Client: The target is a glutaredoxin-like protein from Agaricomycotina, possibly just one domain of it, and the binder is a nanobody.

Target sequence: MCRAARLPRLTLYTGPFCSLCDTAKAELAKVQLQSPFHLTLVDIHAPGAEHEKWRRLYQYDIPVLHLEGRRVMKHRVEGERLVQKLDEWRRAWEAGEVREAEVGGGVEVPEGEKKK

Starting nanobody: QVQLVESGGGLVQPGRSLRLSCAASGYTIENEAMAWYRQAPGKQRELVASINFIGDTKYADSVKGRFTISRDNGKNTVYLQMNSLKPEDTAVYYCNVRGTEYWGQGTQVTVSS

Here is the predicted structure of the unmutated complex.
């Protein structure tokens, strides 16, 4: 059984004056030409209670990348690995192996996303 | 309701230029990869050009140096400038939000003497 394709959703948590964040954006841009995704950019230093939460959580870790609400990378974006994660997610989504309720706010999957 | 509307196609002589536009509504394209595809009669639809969220581009070999994809996020619109047109460029051209089922209706480009 196949589910209709849906664009995977990435969120990149960033801040101003962050050279690692600029490098991550460039890497995401290269990946986007190869493997499409929807992107949300979040400035953790913007005003607002939601941004204060992300600032407290990630201010020493930016850039931080989430795929469908789950953190998959921090400090940098590894392009080849990201393409693999996007492909894996697409295959699982189309196969009905990913429930919609799990995406966007789900539990972290510790495989490959954890730091080494 | 997501709509992509292509325009700017037509009948032109070889060596001339056309500029295609794709206006999106119901969907903000600012952070999306966008693409132009084309389909000639009896052939499979093929990727012509794509553009990522920061403006980097990729082209099919058959159009490199002649076609330029660009975007204007303020108008929620993607363009394809087609220079030095050849009869082989004759096709229906489609705009697409890459990785999605969002396609335009297509605009015909015919390059003929």
């Amino acid at each position: 059984m196949c589910r209709a394709a849906r664009l995977p959703r990435l969120t990149l948590y960033t801040g101003p004056f962050c050279s690692l964040c600029d490098t991550a954006k460039a890497e995401l841009a290269k990946v986007q030409l190869q493997s499409p995704f929807h992107l949300t950019l979040v400035d953790i230093h913007a005003p607002g209670a939601e941004h204060e939460k992300w600032r407290r959580l990630y201010q020493y870790d930016i850039p931080v990348l989430h795929l469908e609400g789950r953190r998959v990378m921090k400090h940098r974006v590894e392009g080849e690995r990201l393409v693999q994660k996007l492909d894996e997610w697409r295959r699982a989504w189309e196969a009905g192996e990913v429930r919609e309720a799990e995406v966007g706010g789900g539990v972290e999957v510790p495989e490959g996303e954890k730091k080494k | 309701q997501v709509q992509l509307v292509e325009s700017g196609g037509g009948l032109v002589q070889p060596g001339r230029s056309l500029r295609l536009s794709c206006a999106a509504s119901g969907y903000t394209i600012e952070n999306e990869a966008m693409a132009w595809y084309r389909q000639a009669p009896g052939k499979q639809r093929e990727l012509v050009a794509s553009i990522n969220f920061i403006g980097d581009t990729k082209y099919a070999d058959s159009v490199k140096g002649r076609f330029t994809i660009s975007r204007d996020n303020g108008k929620n619109t993607v363009y394809l400038q087609m220079n030095s047109l050849k009869p082989e460029d004759t096709a229906v051209y489609y705009c697409n939000v890459r990785g999605t089922e969002y396609w335009g209706q297509g605009t015909q480009v015919t390059v003929s003497s």

Where is the site?

Consultant: It runs along the target's helix from Lys25 to Gln34, through a loop carrying Pro36, and into a strand with His38 and Leu39; Leu7 joins from another loop. Both chains are numbered sequentially, without an antibody scheme. All structures and binding effects here come from prediction, not laboratory measurement. Each step is compared with the parent, the best design so far.

Client: Start with G99L, in CDR3. What is the predicted effect on binding?

Consultant: Decline. Gly99 only grazes the target, whereas leucine rests against its Leu33, Gln34 and Pro36. However, binder Glu32 stops packing against target His38, and binder Asn52 loses its hydrogen bond to target Ala29 and its packing on Gln32. The added bulk seems to disturb more valuable contacts.

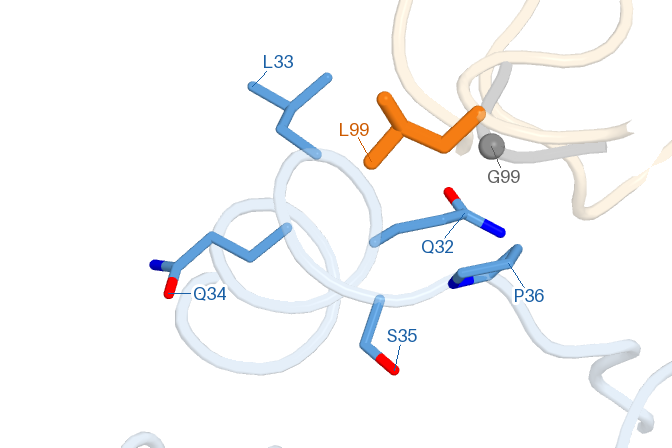
G99L near target Leu33, Gln34 and Pro36, with the old binder laid onto the new pose; old side chains are gray, new ones orange and target residues blue. Dashes in these pictures mark polar contacts in a single prediction; only those that persist from model to model count as bonds in the text.

Client: Is S50A, in CDR2, expected to increase affinity?

Consultant: No, little change is expected, and the parent stays. Serine and alanine both just brush target Leu33, so the hydroxyl appears to contribute little.

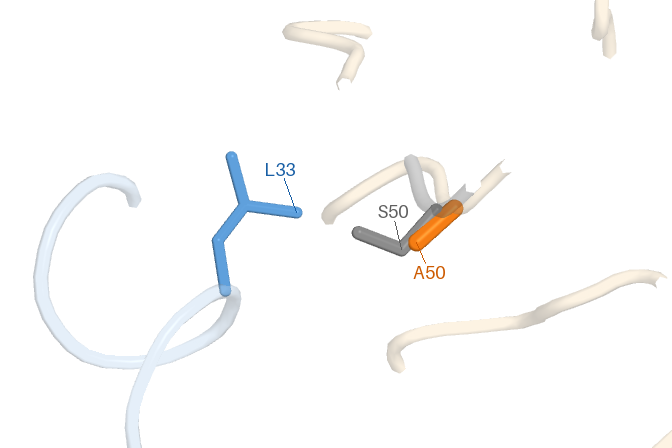
S50A beside target Leu33.

Client: Consider N31D, in CDR1. Does it raise, lower or preserve predicted binding?

Consultant: It lowers it sharply. Asn31 hydrogen-bonds to the backbone of target Leu39, packs against that residue, and bonds to target Gln32 through its own backbone. With aspartate, no reliable binding mode emerges. Replacing the amide with a charged group that cannot donate a hydrogen bond probably spoils the pairing with the strand.

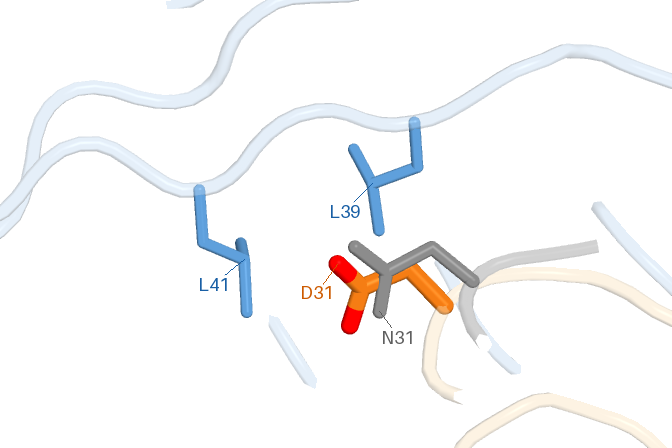
N31D with target Leu39 and Leu41.

Client: How would you sum up the prediction for A33R, also in CDR1?

Consultant: A steep decline. The binder's Ala33 sits against target Gln32, and the arginine variant cannot be placed with confidence. A long, charged side chain likely has no room where a methyl group fits.

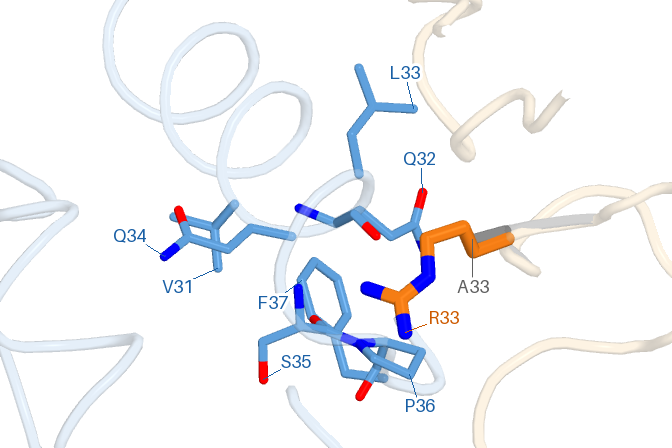
A33R laid onto the earlier design's pose, near target Gln32 and Leu33.

Client: Should we expect higher affinity from E32Y?

Consultant: No, about the same, so it is not kept. Like the binder's Glu32, tyrosine packs against target His38 and hydrogen-bonds to it. It also reaches target Leu7, while binder Arg98 loses contact with target Pro36. A negative charge seems unnecessary for engaging this histidine.

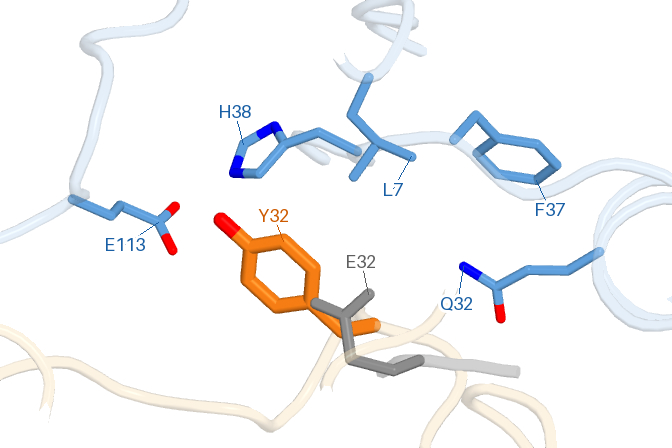
E32Y with target Leu7 and His38.

Client: Take S50A+I51W, in CDR2. Does predicted binding rise, fall or hold?

Consultant: It falls a long way. Both original residues barely reach target Leu33, yet the variant has no dependable pose. Since S50A alone is neutral, tryptophan is the likely cause. This position usually faces into a nanobody's core, where a large ring could distort the loop.

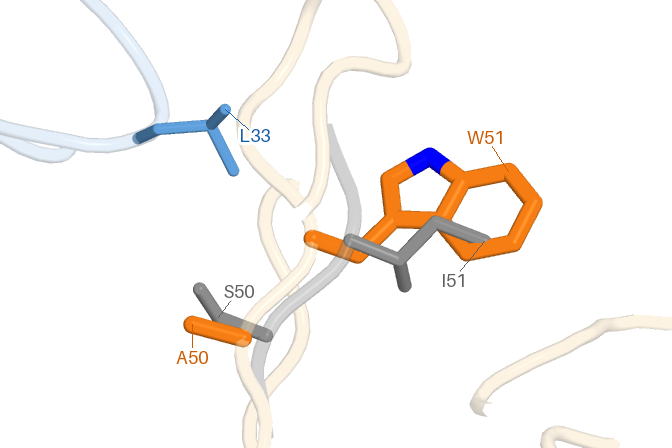
S50A+I51W laid onto the earlier design's pose, beside target Leu33.

Client: What is the predicted result of S50M?

Consultant: Improvement. Methionine packs against target Leu33, which serine hardly touches. Binder Lys58 gives up its own contact with that leucine, and binder Arg98 leaves target Pro36. A longer, flexible hydrophobic side chain apparently covers the leucine where serine and alanine fall short. This becomes the parent.

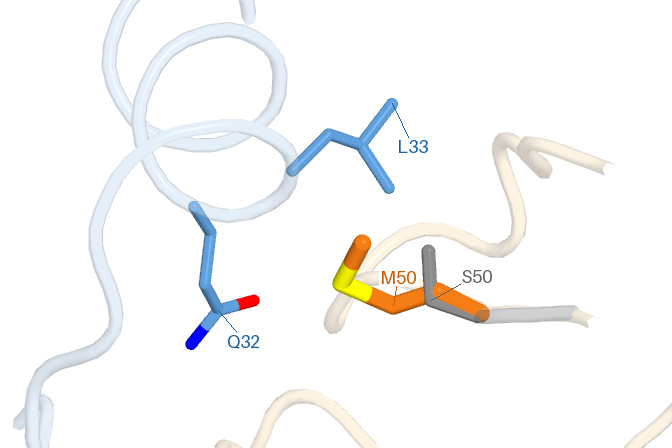
S50M with target Gln32 and Leu33.

Client: Is G99P+T100I, in CDR3, expected to strengthen binding?

Consultant: No, a decrease is expected. In the parent, Gly99 skims target Leu7 and Pro36, and Thr100 packs against Leu7. Neither replacement keeps a steady contact, although binder Arg98 regains Pro36. Proline may constrain the loop unfavorably, but this step cannot separate the substitutions.

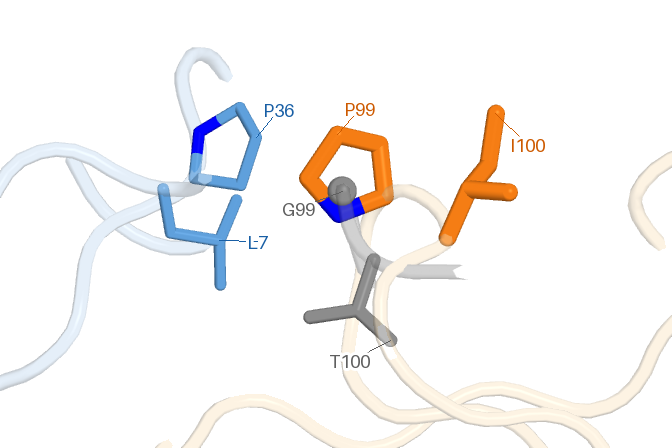
G99P+T100I near target Leu7 and Pro36.

Client: Consider N52Y, in CDR2. Which way does predicted binding go?

Consultant: Far down. Asn52 nestles against target Ala29, Gln32 and Leu33 and hydrogen-bonds to the Ala29 backbone. Tyrosine yields no trustworthy complex. Its ring probably cannot fit so close to the helix or reproduce that bond.

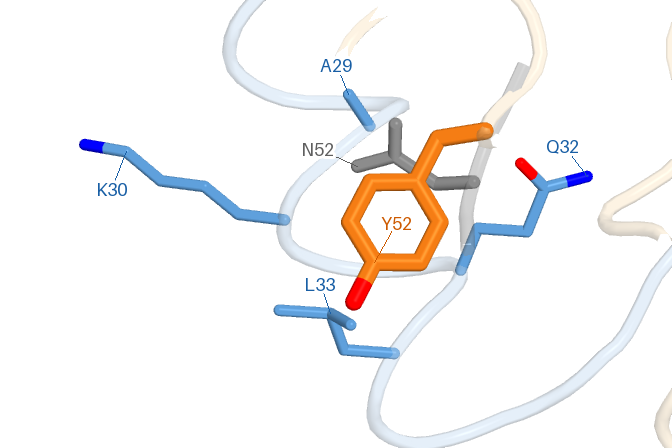
N52Y with target Ala29, Gln32 and Leu33.

Client: And the predicted effect of N52F, briefly?

Consultant: A large decline, again without a reliable pose. Phenylalanine is similarly bulky and has no side-chain donor to replace the asparagine's bond to target Ala29. Tyrosine's hydroxyl therefore seems not to be the problem.

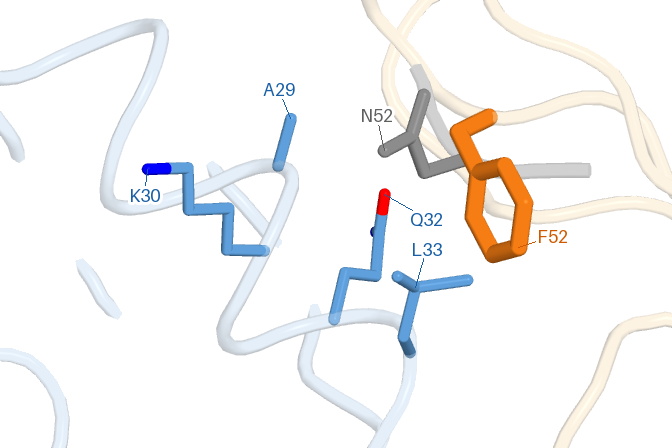
N52F with target Ala29, Gln32 and Leu33.

Client: Is D56E+T100S, spanning CDR2 and CDR3, expected to increase affinity?

Consultant: Yes, an increase is expected, and both substitutions enter the parent. Asp56 lightly touches target Ala29 and Leu33; the longer glutamate also grazes Lys30, perhaps adding some charge attraction. Ser100 touches target Leu7 more lightly than threonine does. These faint contacts do not really explain the gain, and neither substitution can take sole credit.

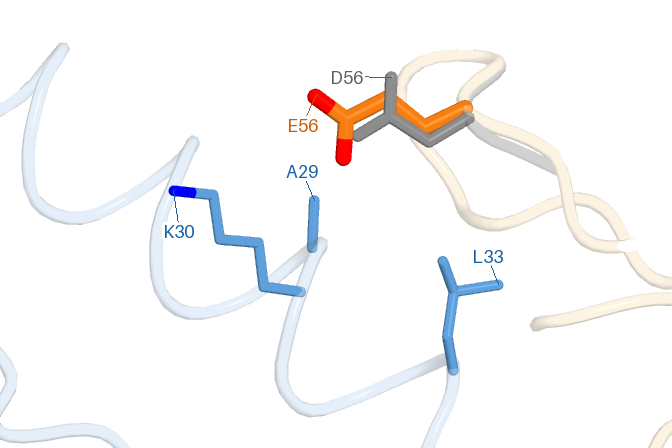
D56E with target Ala29, Lys30 and Leu33.

Client: Take F53I+E56Y, in CDR2. Does it raise, lower or preserve modelled binding?

Consultant: It lowers it greatly, leaving no credible pose. Phe53 lies against target Lys25, Leu28, Ala29, Gln32 and Leu39, bridging helix and strand, and its backbone bonds to Gln32. Glu56 is peripheral. I suspect branched isoleucine cannot fill the ring's place, though tyrosine may contribute to the loss.

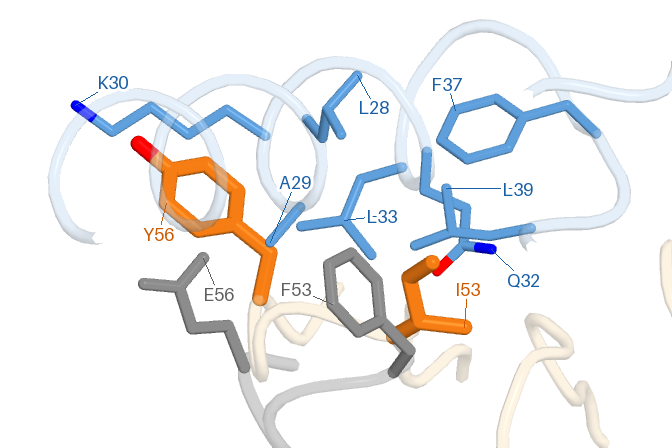
F53I+E56Y laid onto the earlier design's pose, near target Leu28, Ala29, Lys30, Gln32 and Leu39.

Client: What is the short verdict on predicted binding for F53M+E56Q?

Consultant: A large decline. Methionine keeps the phenylalanine's partners and backbone bond, and glutamine grazes the same residues as glutamate. Binder Asn31 stops packing against target Leu39, but the contacts hardly account for such a drop. The ring's flat shape, the charge at binder position 56, or both may matter.

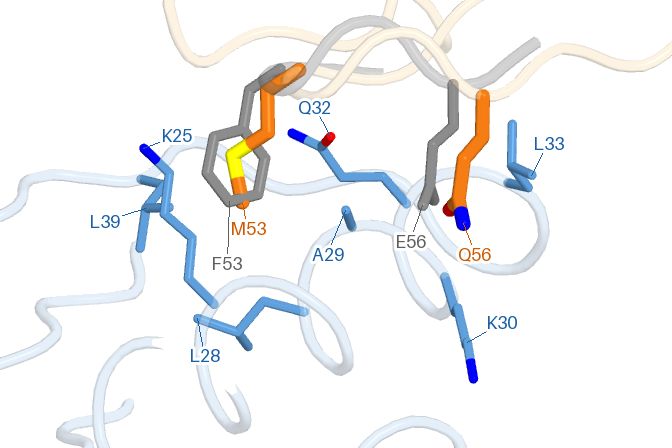
F53M+E56Q with target Lys25, Leu28, Ala29, Lys30, Gln32 and Leu39.

Client: Would you expect N52V to increase affinity?

Consultant: No, a large decrease is expected. Valine is close to asparagine in size and still packs against target Ala29, Gln32 and Leu33, but the hydrogen bond to the Ala29 backbone disappears. Together with the aromatic variants, this suggests the position needs a compact side chain that also donates a hydrogen bond.

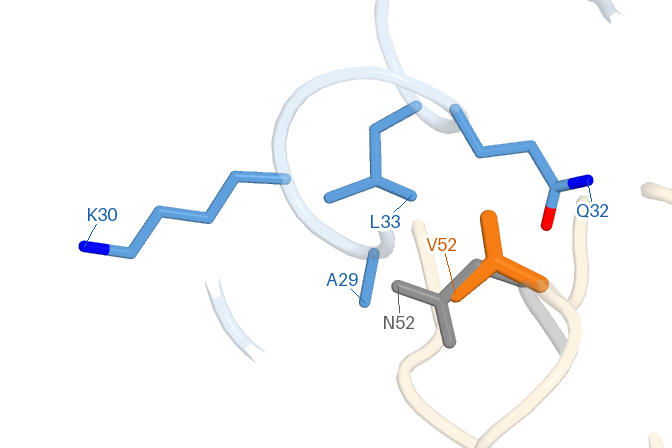
N52V with target Ala29, Gln32 and Leu33.

Client: Consider A33H+F53D. Does predicted binding rise, fall or hold?

Consultant: It falls steeply, and the binder has no convincing placement. Histidine adds bulk where binder Ala33 meets target Gln32, while aspartate puts a charge where the Phe53 ring covers target Leu28 and Leu39. Either could plausibly disrupt the interface.

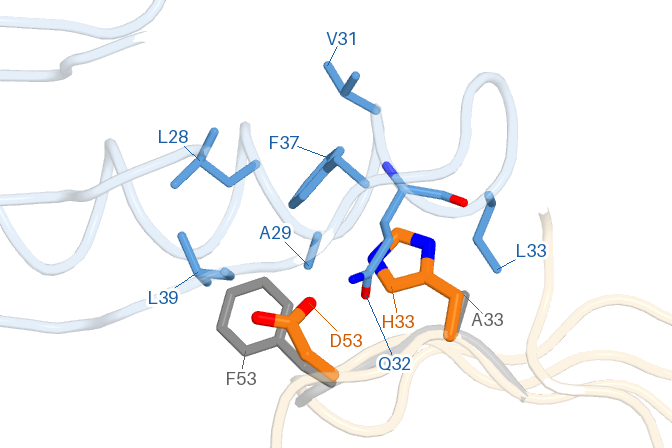
A33H+F53D laid onto the earlier design's pose, near target Leu28, Gln32 and Leu39.

Client: What is predicted for I54V+G99A?

Consultant: Decline. In CDR2, valine keeps the isoleucine's contact with target Ala29. In CDR3, alanine loses the glycine's light touch on target Leu7 and Pro36. Each replacement of Gly99 so far accompanies weaker predicted binding, hinting that the loop needs glycine's flexibility or smallness, though the shorter valine could also be responsible here.

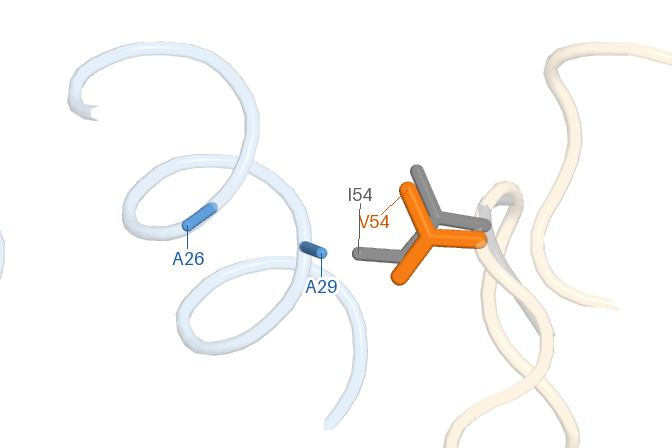
I54V with target Ala26 and Ala29.

Client: Is E32S+N52G expected to improve affinity?

Consultant: No, a large decrease is expected. Serine loses the glutamate's bond and packing with target His38, merely brushing Gln32. Glycine loses the asparagine's bond to target Ala29 and only skims Gln32 and Leu33. The binder shifts, bringing its Ile54 onto target Ala26 and letting its Arg98 bond to the target's Leu33 backbone. Those gains apparently cannot replace the lost polar anchors.

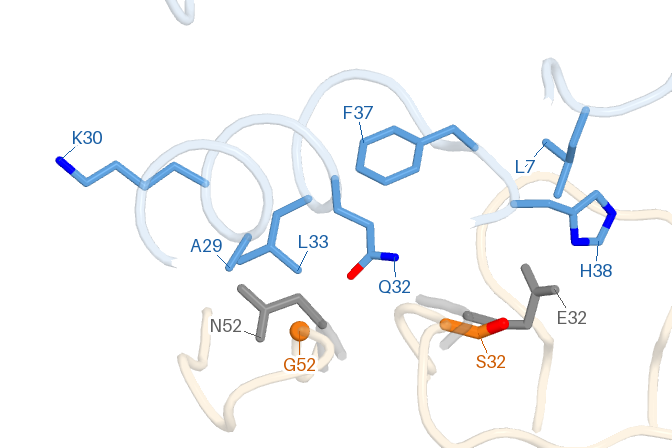
E32S+N52G with target Ala29, Gln32, Leu33 and His38.

Client: Consider Y27H+R98Y, in CDR1 and CDR3. Does it raise, lower or preserve predicted binding?

Consultant: It raises it, and both substitutions are kept. Tyr27 barely reaches target His38, and its replacement makes no lasting contact. Arg98 packs against target Pro36, whereas tyrosine covers both Pro36 and Leu33. An aromatic ring suits those nonpolar neighbors and is the likelier source of the gain, but neither substitution appears alone.

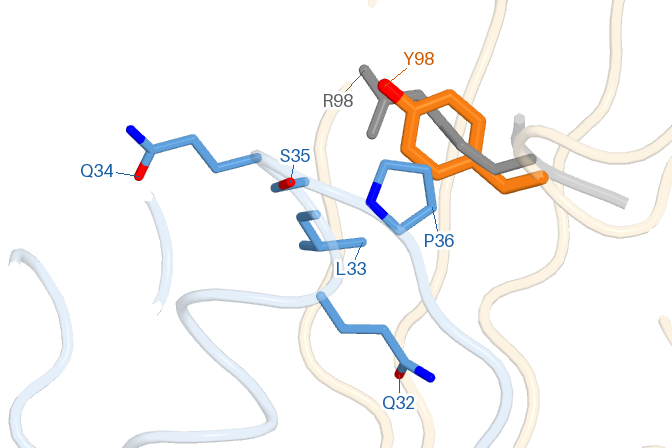
R98Y with target Leu33 and Pro36.

Client: Which design is best overall?

Consultant: That one, carrying Y27H+S50M+D56E+R98Y+T100S. It is predicted to bind far better than the starting nanobody, with a confidently modelled interface.

Final sequence: QVQLVESGGGLVQPGRSLRLSCAASGHTIENEAMAWYRQAPGKQRELVAMINFIGETKYADSVKGRFTISRDNGKNTVYLQMNSLKPEDTAVYYCNVYGSEYWGQGTQVTVSS

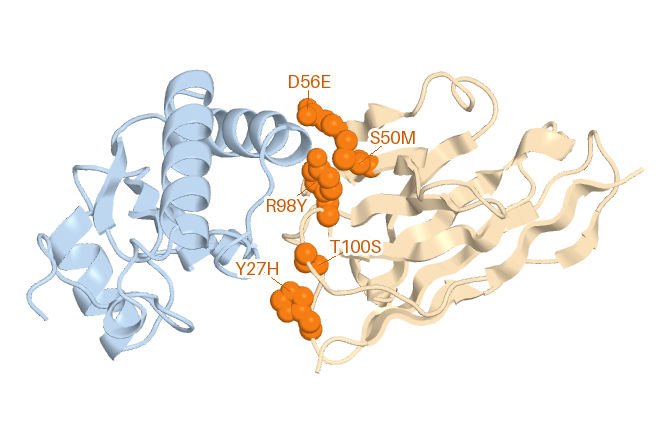
The whole final complex, with the target pale blue, the binder pale orange and side chains that differ from the start as orange spheres.

Client: So what does this target want from a binder?

Consultant: The predictions favor a closely fitted center. Binder positions 31 and 52 suit asparagine, bonding to the target's backbone at Leu39 and Ala29 respectively. Phenylalanine appears best at 53, spanning helix and strand, although its replacements all come in pairs. Position 33 suits a small residue against target Gln32, and position 32 accepts glutamate or tyrosine to engage target His38.

Around that center, they favor hydrophobic cover for target Leu33 and Pro36, from methionine at binder position 50 and probably tyrosine at 98. Glu56 and Ser100 are favored as a pair, with Ile54 and Gly99 best left alone.

They argue against a negative charge at binder position 31, bulk at 33 or 51, aromatic or purely nonpolar side chains at 52, and any added contact that costs the central hydrogen bonds.